Student: The target is the RodZ-like C-terminal domain of a Meiothermus protein, and the binder is a 94-residue minibinder.

Target sequence: MLRFEGTSWLRVTDGRTGRTLFEGTVGPGTQQSYPLPVNVRVGNAGAVRAILNGRDLGIMGSPGQVVNRRFE

Starting binder: GHSYRLHVAGPGILLLEGELNGKRFYANVREKGILDIEVNGEEKIFDNLPSDVVSKVRELIEEVKSAKDLEAIKEELAEKLKEILADYIEEALQ

Here is the predicted structure of the unmutated complex.
Amino acid sequence: MLRFEGTSWLRVTDGRTGRTLFEGTVGPGTQQSYPLPVNVRVGNAGAVRAILNGRDLGIMGSPGQVVNRRFE
Amino acid sequence: GHSYRLHVAGPGILLLEGELNGKRFYANVREKGILDIEVNGEEKIFDNLPSDVVSKVRELIEEVKSAKDLEAIKEELAEKLKEILADYIEEALQ
Repeated sequence: MLRFEGTSWLRVTDGRTGRTLFEGTVGPGTQQSYPLPVNVRVGNAGAVRAILNGRDLGIMGSPGQVVNRRFE
Repeated sequence: GHSYRLHVAGPGILLLEGELNGKRFYANVREKGILDIEVNGEEKIFDNLPSDVVSKVRELIEEVKSAKDLEAIKEELAEKLKEILADYIEEALQ
């Protein structure tokens, strides 16, 4: 699950097929969940929190940082 | 047209993505004058951009904010941003 604490661009791709599941700019207060595995790319990593199977993995990176991360 | 795509990455942040010399890049530029370029998982940060570059970036950010139909002009804005950042993108790809 991704929790947006601020605005960030997001691209989610299926980790098996590479198919784009979502692409767009997402605002604060939004939560999105995807079946695993996925690759997640964010354009403002300091605004995005990752929760994996109920465990809070924390903020994905620094403000303005592009981060690409696989969750499986 | 070019294969560059522009996204609104966050408040005052533009993301330019593309391919140059067979390499994918992601370039985040902030209105505060910080440019973060990622190539193959490696980051290069330019945190002392010239004031004329910062001014051009701020103008583009204002065009994005004021656009009635951003999707209609994104390709044009992507080309403008690429021209502003070209030297930095080429340096990051080296």

Where do they meet?

Tutor: On target strands carrying Trp9, Arg11, Glu23 and Arg41, and loops around Gly43 and Gly64. Every structure and every gain, loss or tie here is computed, not measured. Each variant is compared with the template, the best design so far.

Student: Would the binder lose grip with P11A+Y26L?

Tutor: Yes, its predicted grip loosens sharply. In the template, loop residue Pro11 rests on target Thr7, and strand residue Tyr26 on target Arg41. The variant has no reliable pose. Losing either ring could cost packing.

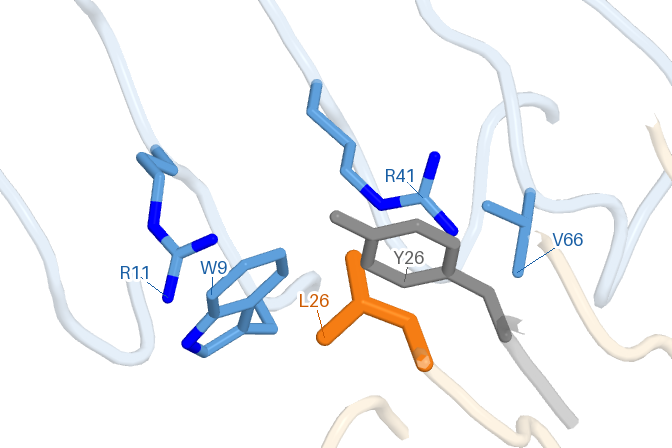
Y26L near target Arg11 and Arg41, with the old side chain gray, the new orange and the target blue. In every panel, a dashed line is a polar contact in that particular model; the text goes by what most predictions agree on, which may be fewer bonds.

Student: Does N28L improve complementarity?

Tutor: No, predicted binding worsens. Asn28, on the binder's third strand, hydrogen-bonds to the backbone of target Gly43 and Gly64 and touches Val66. Leucine gives no dependable pose, perhaps being too bulky so near that backbone.

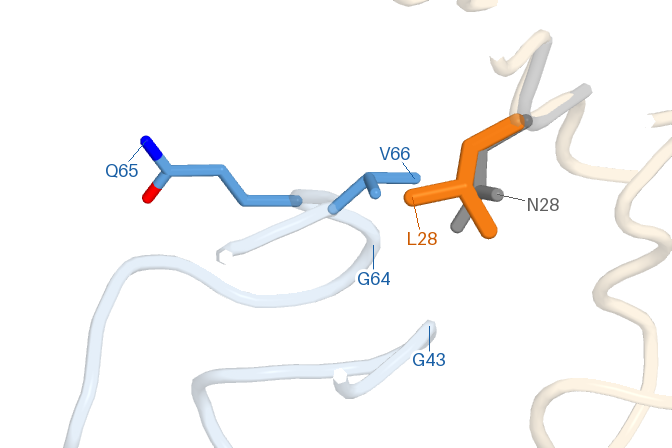
N28L overlaid near target Gly43, Gly64 and Val66.

Student: Would L15F+E17Y disrupt binding?

Tutor: Yes, severely, in the prediction. On the binder's second strand, Leu15 lies against target Trp9, while Glu17 forms a salt bridge with target Arg11. Two aromatics add bulk and remove that charge, and the pose becomes uncertain.

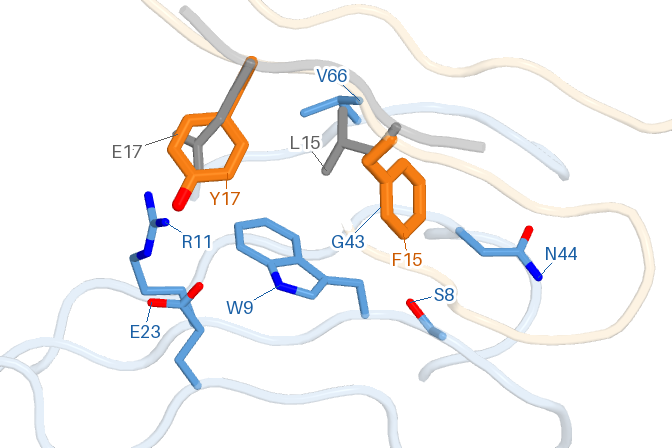
L15F+E17Y overlaid near target Trp9, Arg11 and Glu23.

Student: Is the binder worse after G10S+E17K?

Tutor: Yes, it is predicted to bind far worse, with no trustworthy pose. Gly10, on the first strand, only grazes target Thr7 and Asn44. Serine may crowd that spot, and lysine would face target Arg11 with a like charge.

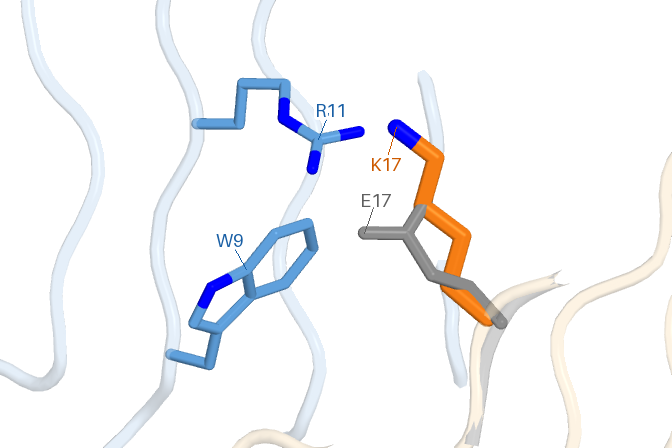
E17K overlaid near target Trp9 and Arg11.

Student: Does G10T+E17R give better affinity?

Tutor: No, much poorer predicted affinity, and no settled pose. Binder Glu17 sits near target Glu23 too, so a positive charge might seem attractive, but it sacrifices the pairing with Arg11. Threonine's branching may also hurt.

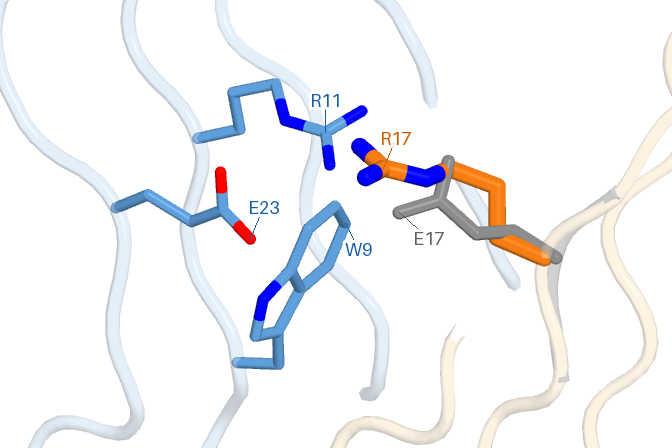
E17R overlaid near target Arg11 and Glu23.

Student: Would H7T+E38I lose grip?

Tutor: Yes, the modelled grip is far looser. First-strand His7 both packs against and hydrogen-bonds to target Trp9, and fourth-strand Glu38 pairs with target Arg41. Threonine lacks the ring and isoleucine the charge. With no reliable pose, their shares are unknown.

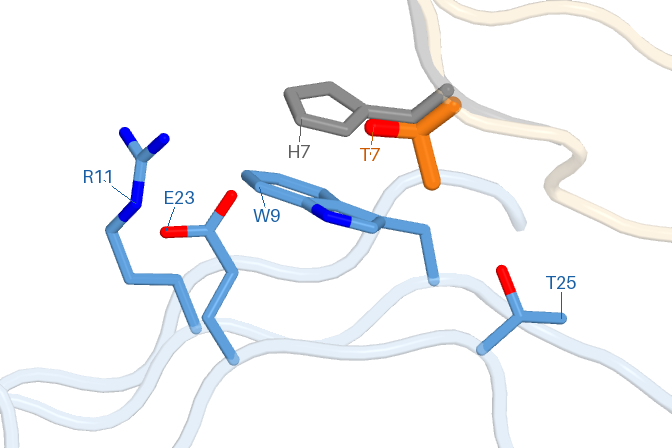
H7T overlaid near target Trp9 and Thr25.

Student: Does E17K+Y26W improve the fit?

Tutor: No, computed binding worsens greatly, and placement is uncertain. Lysine again removes the partner of target Arg11, while tryptophan may be too large for tyrosine's place against target Arg41.

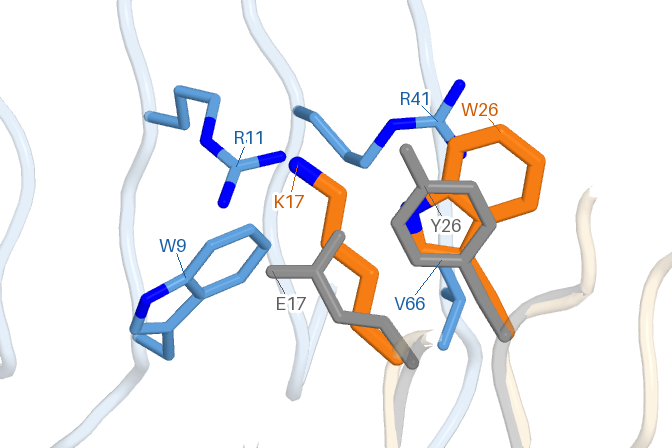
E17K+Y26W overlaid near target Arg11 and Arg41.

Student: Would E38D disrupt binding?

Tutor: No, predicted binding looks undisturbed, and the template stays. The shorter aspartate loses the salt bridge to target Arg41 and merely brushes Val66, suggesting that this bridge is dispensable.

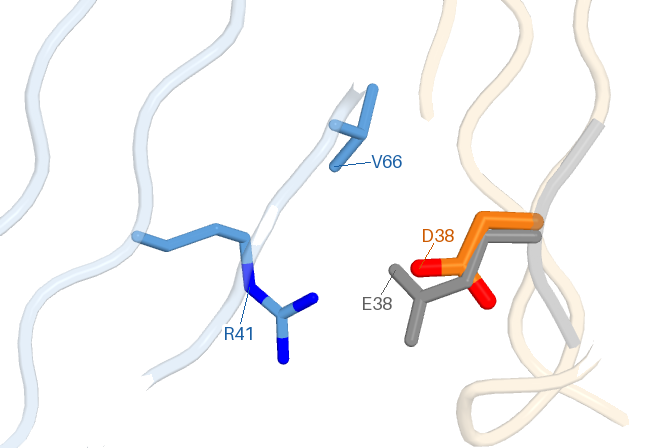
E38D near target Arg41 and Val66.

Student: Is the binder worse with G10S alone?

Tutor: Yes, it is expected to bind far worse. Glycine's light contact with target Thr7 and Asn44 gives way to no clear pose. Perhaps there is no room for a side chain, or the backbone needs glycine's flexibility. This substitution alone could explain the G10S+E17K result.

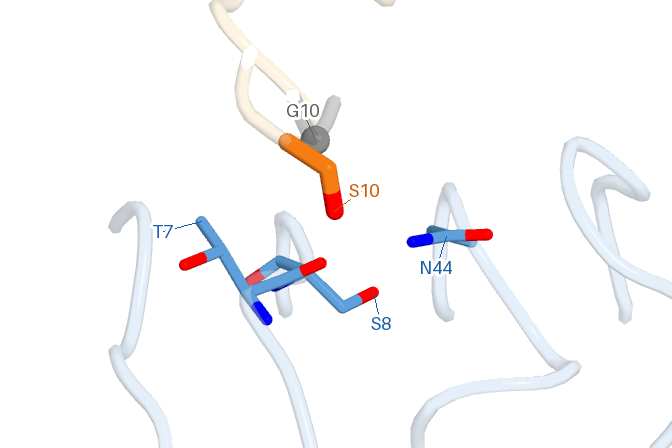
G10S overlaid near target Thr7, Ser8 and Asn44.

Student: Does A9R give better affinity?

Tutor: No, predicted affinity is far poorer. Binder Ala9 pairs backbone to backbone with target Trp9 and nestles against Gly43. Arginine yields no credible pose, probably because its bulk keeps the strands apart.

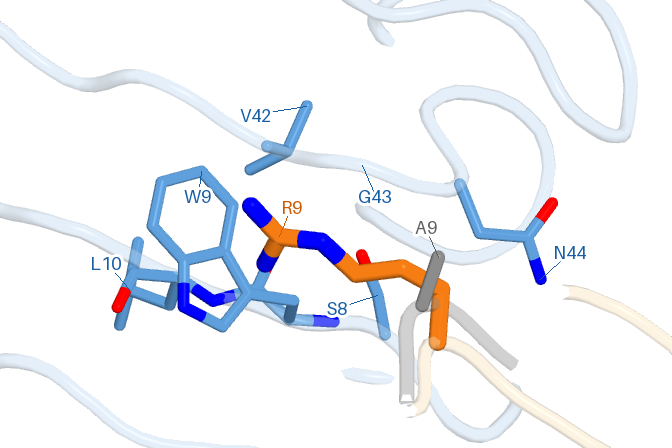
A9R overlaid near target Trp9, Gly43 and Asn44.

Student: Would H2P+G41D lose grip?

Tutor: No, its predicted grip tightens, and it becomes the template. Both are loop positions. Position 2 has no lasting target contact before or after, while Asp41 just reaches target Asn68, which glycine does not. So faint a contact hardly explains the gain, and neither substitution can be credited alone.

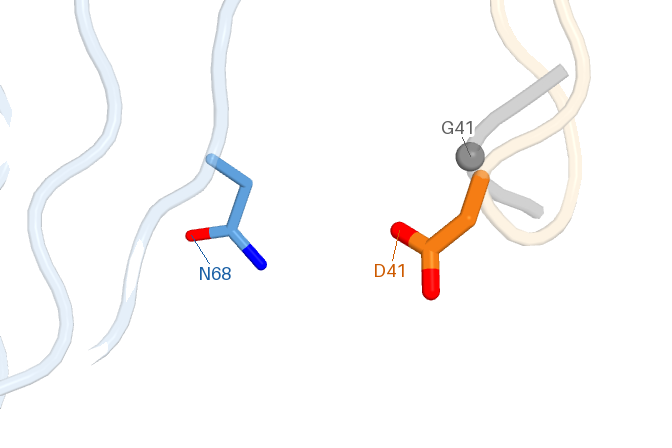
G41D near target Asn68.

Student: Does R5N+N28L improve complementarity?

Tutor: No, modelled binding worsens sharply, without a dependable pose. First-strand Arg5 forms a salt bridge with target Glu23, despite lying near Arg11. Asparagine gives up that charge, probably compounding the cost of leucine at 28.

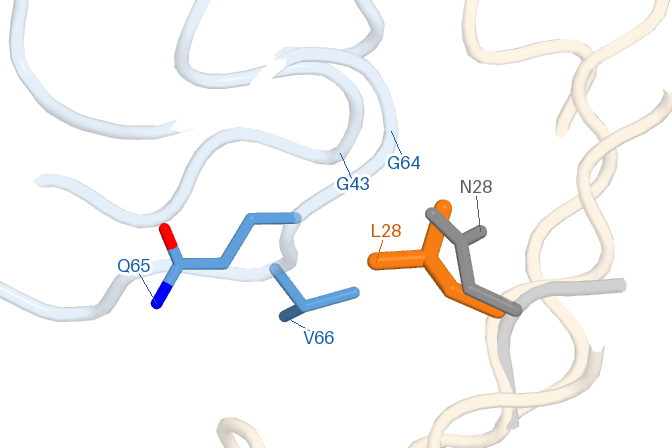
N28L overlaid near target Gly43, Gly64 and Gln65.

Student: Would D36N disrupt binding?

Tutor: No, computed binding is about the same, so the template is kept. Fourth-strand Asp36 skims target Gly64 and Gln65, and asparagine skims only Gly64. The charge seems to matter little in this setting.

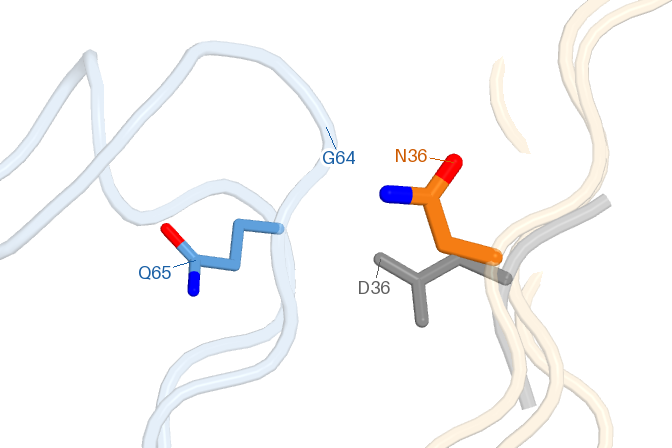
D36N near target Gly64 and Gln65.

Student: Is the binder worse after G10N+Y26M?

Tutor: Yes, far worse by prediction, with no firm pose. Tyr26 lies against target Arg41 and Val66 in this template, and flexible methionine may replace its flat ring poorly. Yet displacing binder Gly10 could be enough by itself.

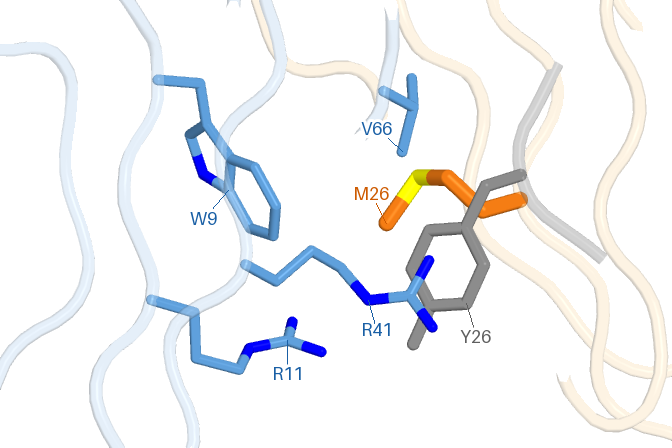
Y26M near target Arg41 and Val66.

Student: Does L15A+E17L give better affinity?

Tutor: No, much poorer expected affinity, and no reliable pose. Alanine would cover less of target Trp9, and leucine cannot pair with the charge of target Arg11. Either could be responsible.

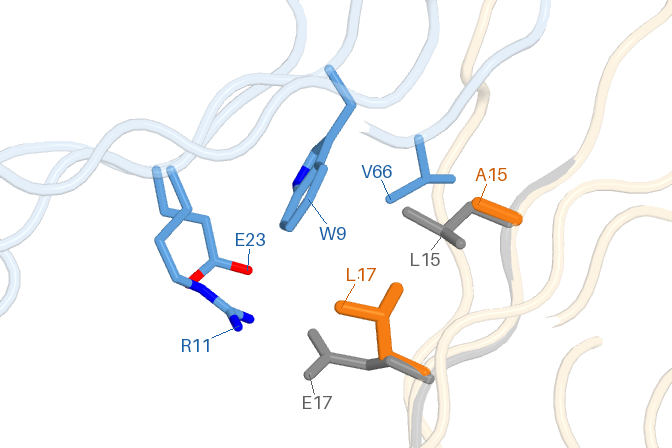
L15A+E17L overlaid near target Trp9 and Arg11.

Student: Would E43D lose grip?

Tutor: Yes, its predicted grip loosens. Fifth-strand Glu43 only grazes target Gln65 in the template. Aspartate forms a salt bridge with target Arg41, as does binder Asp36, and binder Tyr26 and Arg30 gain contacts too. But binder Arg5 loses target Glu23, and His7 its hydrogen bond to target Trp9. The new bridges seem to shift the binder at a net cost.

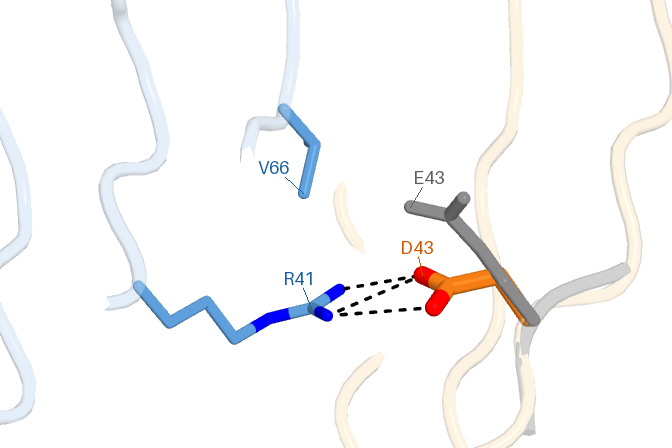
E43D near target Arg41 and Val66, with the old binder overlaid on the new pose.

Student: Does E43N improve complementarity?

Tutor: Yes, predicted binding improves, making this the template. Asn43 hydrogen-bonds to the backbone of target Val66. Binder Glu38 now packs there too, and Asp41 hydrogen-bonds to target Asn68. Unlike aspartate, the neutral amide can donate a hydrogen bond, and is presumably less drawn toward target Arg41.

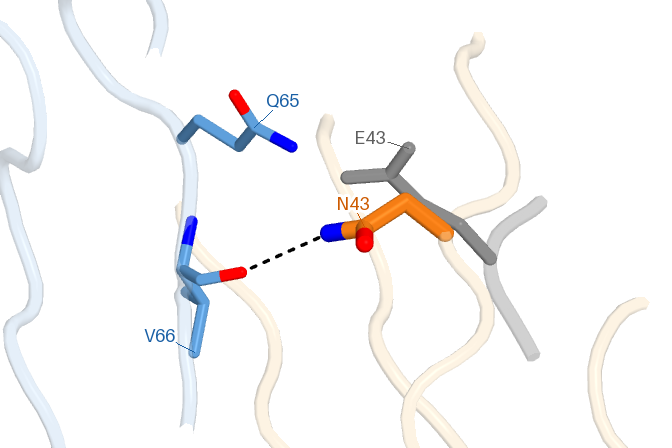
E43N near target Gln65 and Val66.

Student: Would L15I+E17D disrupt binding?

Tutor: Yes, modelled binding suffers badly. Ile15 still meets target Trp9, but Asp17 loses the bridge to Arg11 while staying near the like charge of Glu23. Binder Tyr26 trades target Val66 for Trp9, and binder Pro11 leaves target Thr7. Glutamate's reach probably matters, though isoleucine may contribute.

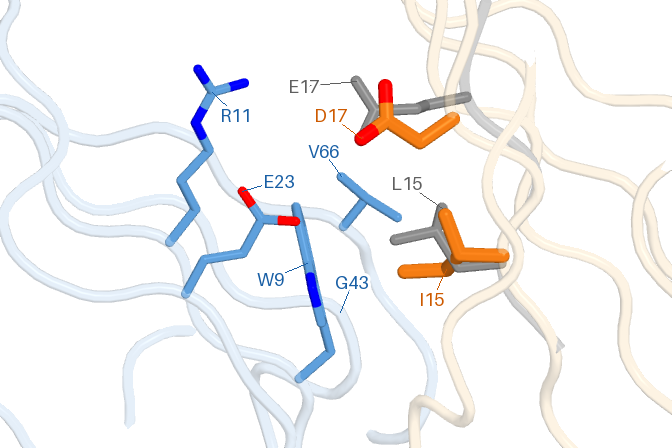
L15I+E17D near target Trp9, Arg11 and Glu23.

Student: Is the binder worse after N28A+R30M?

Tutor: No, it is predicted to bind far better, and becomes the template. Ala28 gives up asparagine's hydrogen bonds and only brushes target Gly43, Gly64 and Val66. On the same strand, Met30 packs against target Pro63 and Gly64, which arginine merely skims. Binder Asp36 now meets target Gln65 and hydrogen-bonds to the Val66 backbone, while binder Glu17 is no longer close to target Glu23. A small residue beside a nonpolar one may let this loop settle closer, but their contributions cannot be separated.

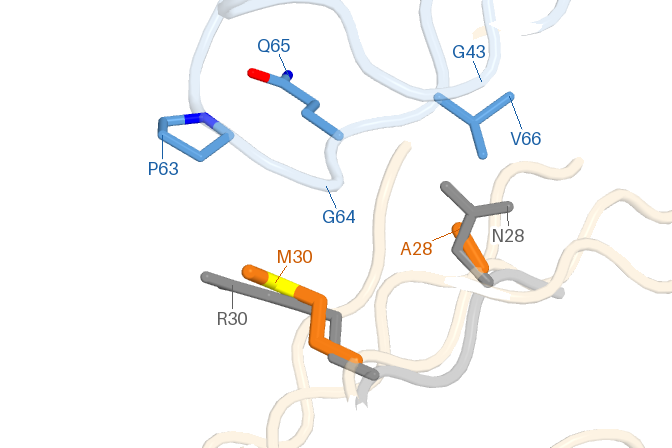
N28A+R30M near target Gly43, Pro63, Gly64 and Val66.

Student: Which design is best overall?

Tutor: That one, carrying H2P+N28A+R30M+G41D+E43N. Its modelled interface is confident, and its predicted binding far exceeds the starting binder's.

Final binder: GPSYRLHVAGPGILLLEGELNGKRFYAAVMEKGILDIEVNDENKIFDNLPSDVVSKVRELIEEVKSAKDLEAIKEELAEKLKEILADYIEEALQ

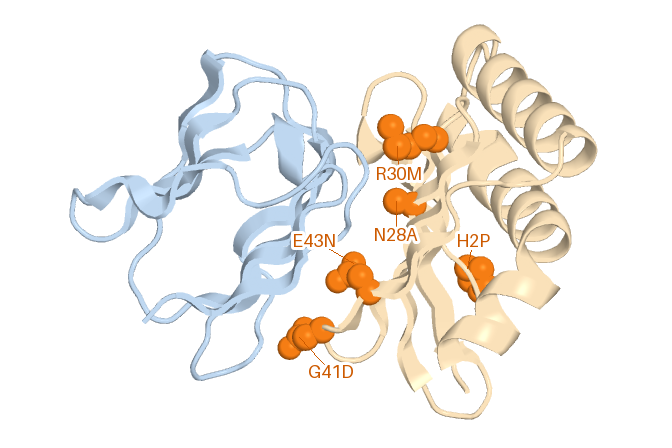
The final complex, with the target pale blue, the binder pale orange and the changed side chains as orange spheres.

Student: So what does this target want from a binder?

Tutor: The predictions favor a close strand pairing, with binder Val8 and Ala9 hydrogen-bonding through their backbones to target Thr25 and Trp9. They favor keeping Ala9 small and Gly10 a glycine, and single substitutions support both.

They also favor binder His7 and Leu15 against target Trp9, Ile13 against Asn44, and Tyr26 against Arg41 and Val66. Binder Arg5 and Glu17 supply opposite charges for target Glu23 and Arg11. That evidence is less direct, since these residues are changed only in pairs, or not at all for Ile13.

Along the target's Pro63 to Asn68 stretch, the predictions favor small Ala28 together with nonpolar Met30, and hydrogen bonds from binder Asp36, Asp41 and neutral Asn43. They disfavor leucine at binder position 28, aspartate at 43, and added bulk at 9 or 10. An extra salt bridge is no guarantee of a gain when contacts elsewhere are lost.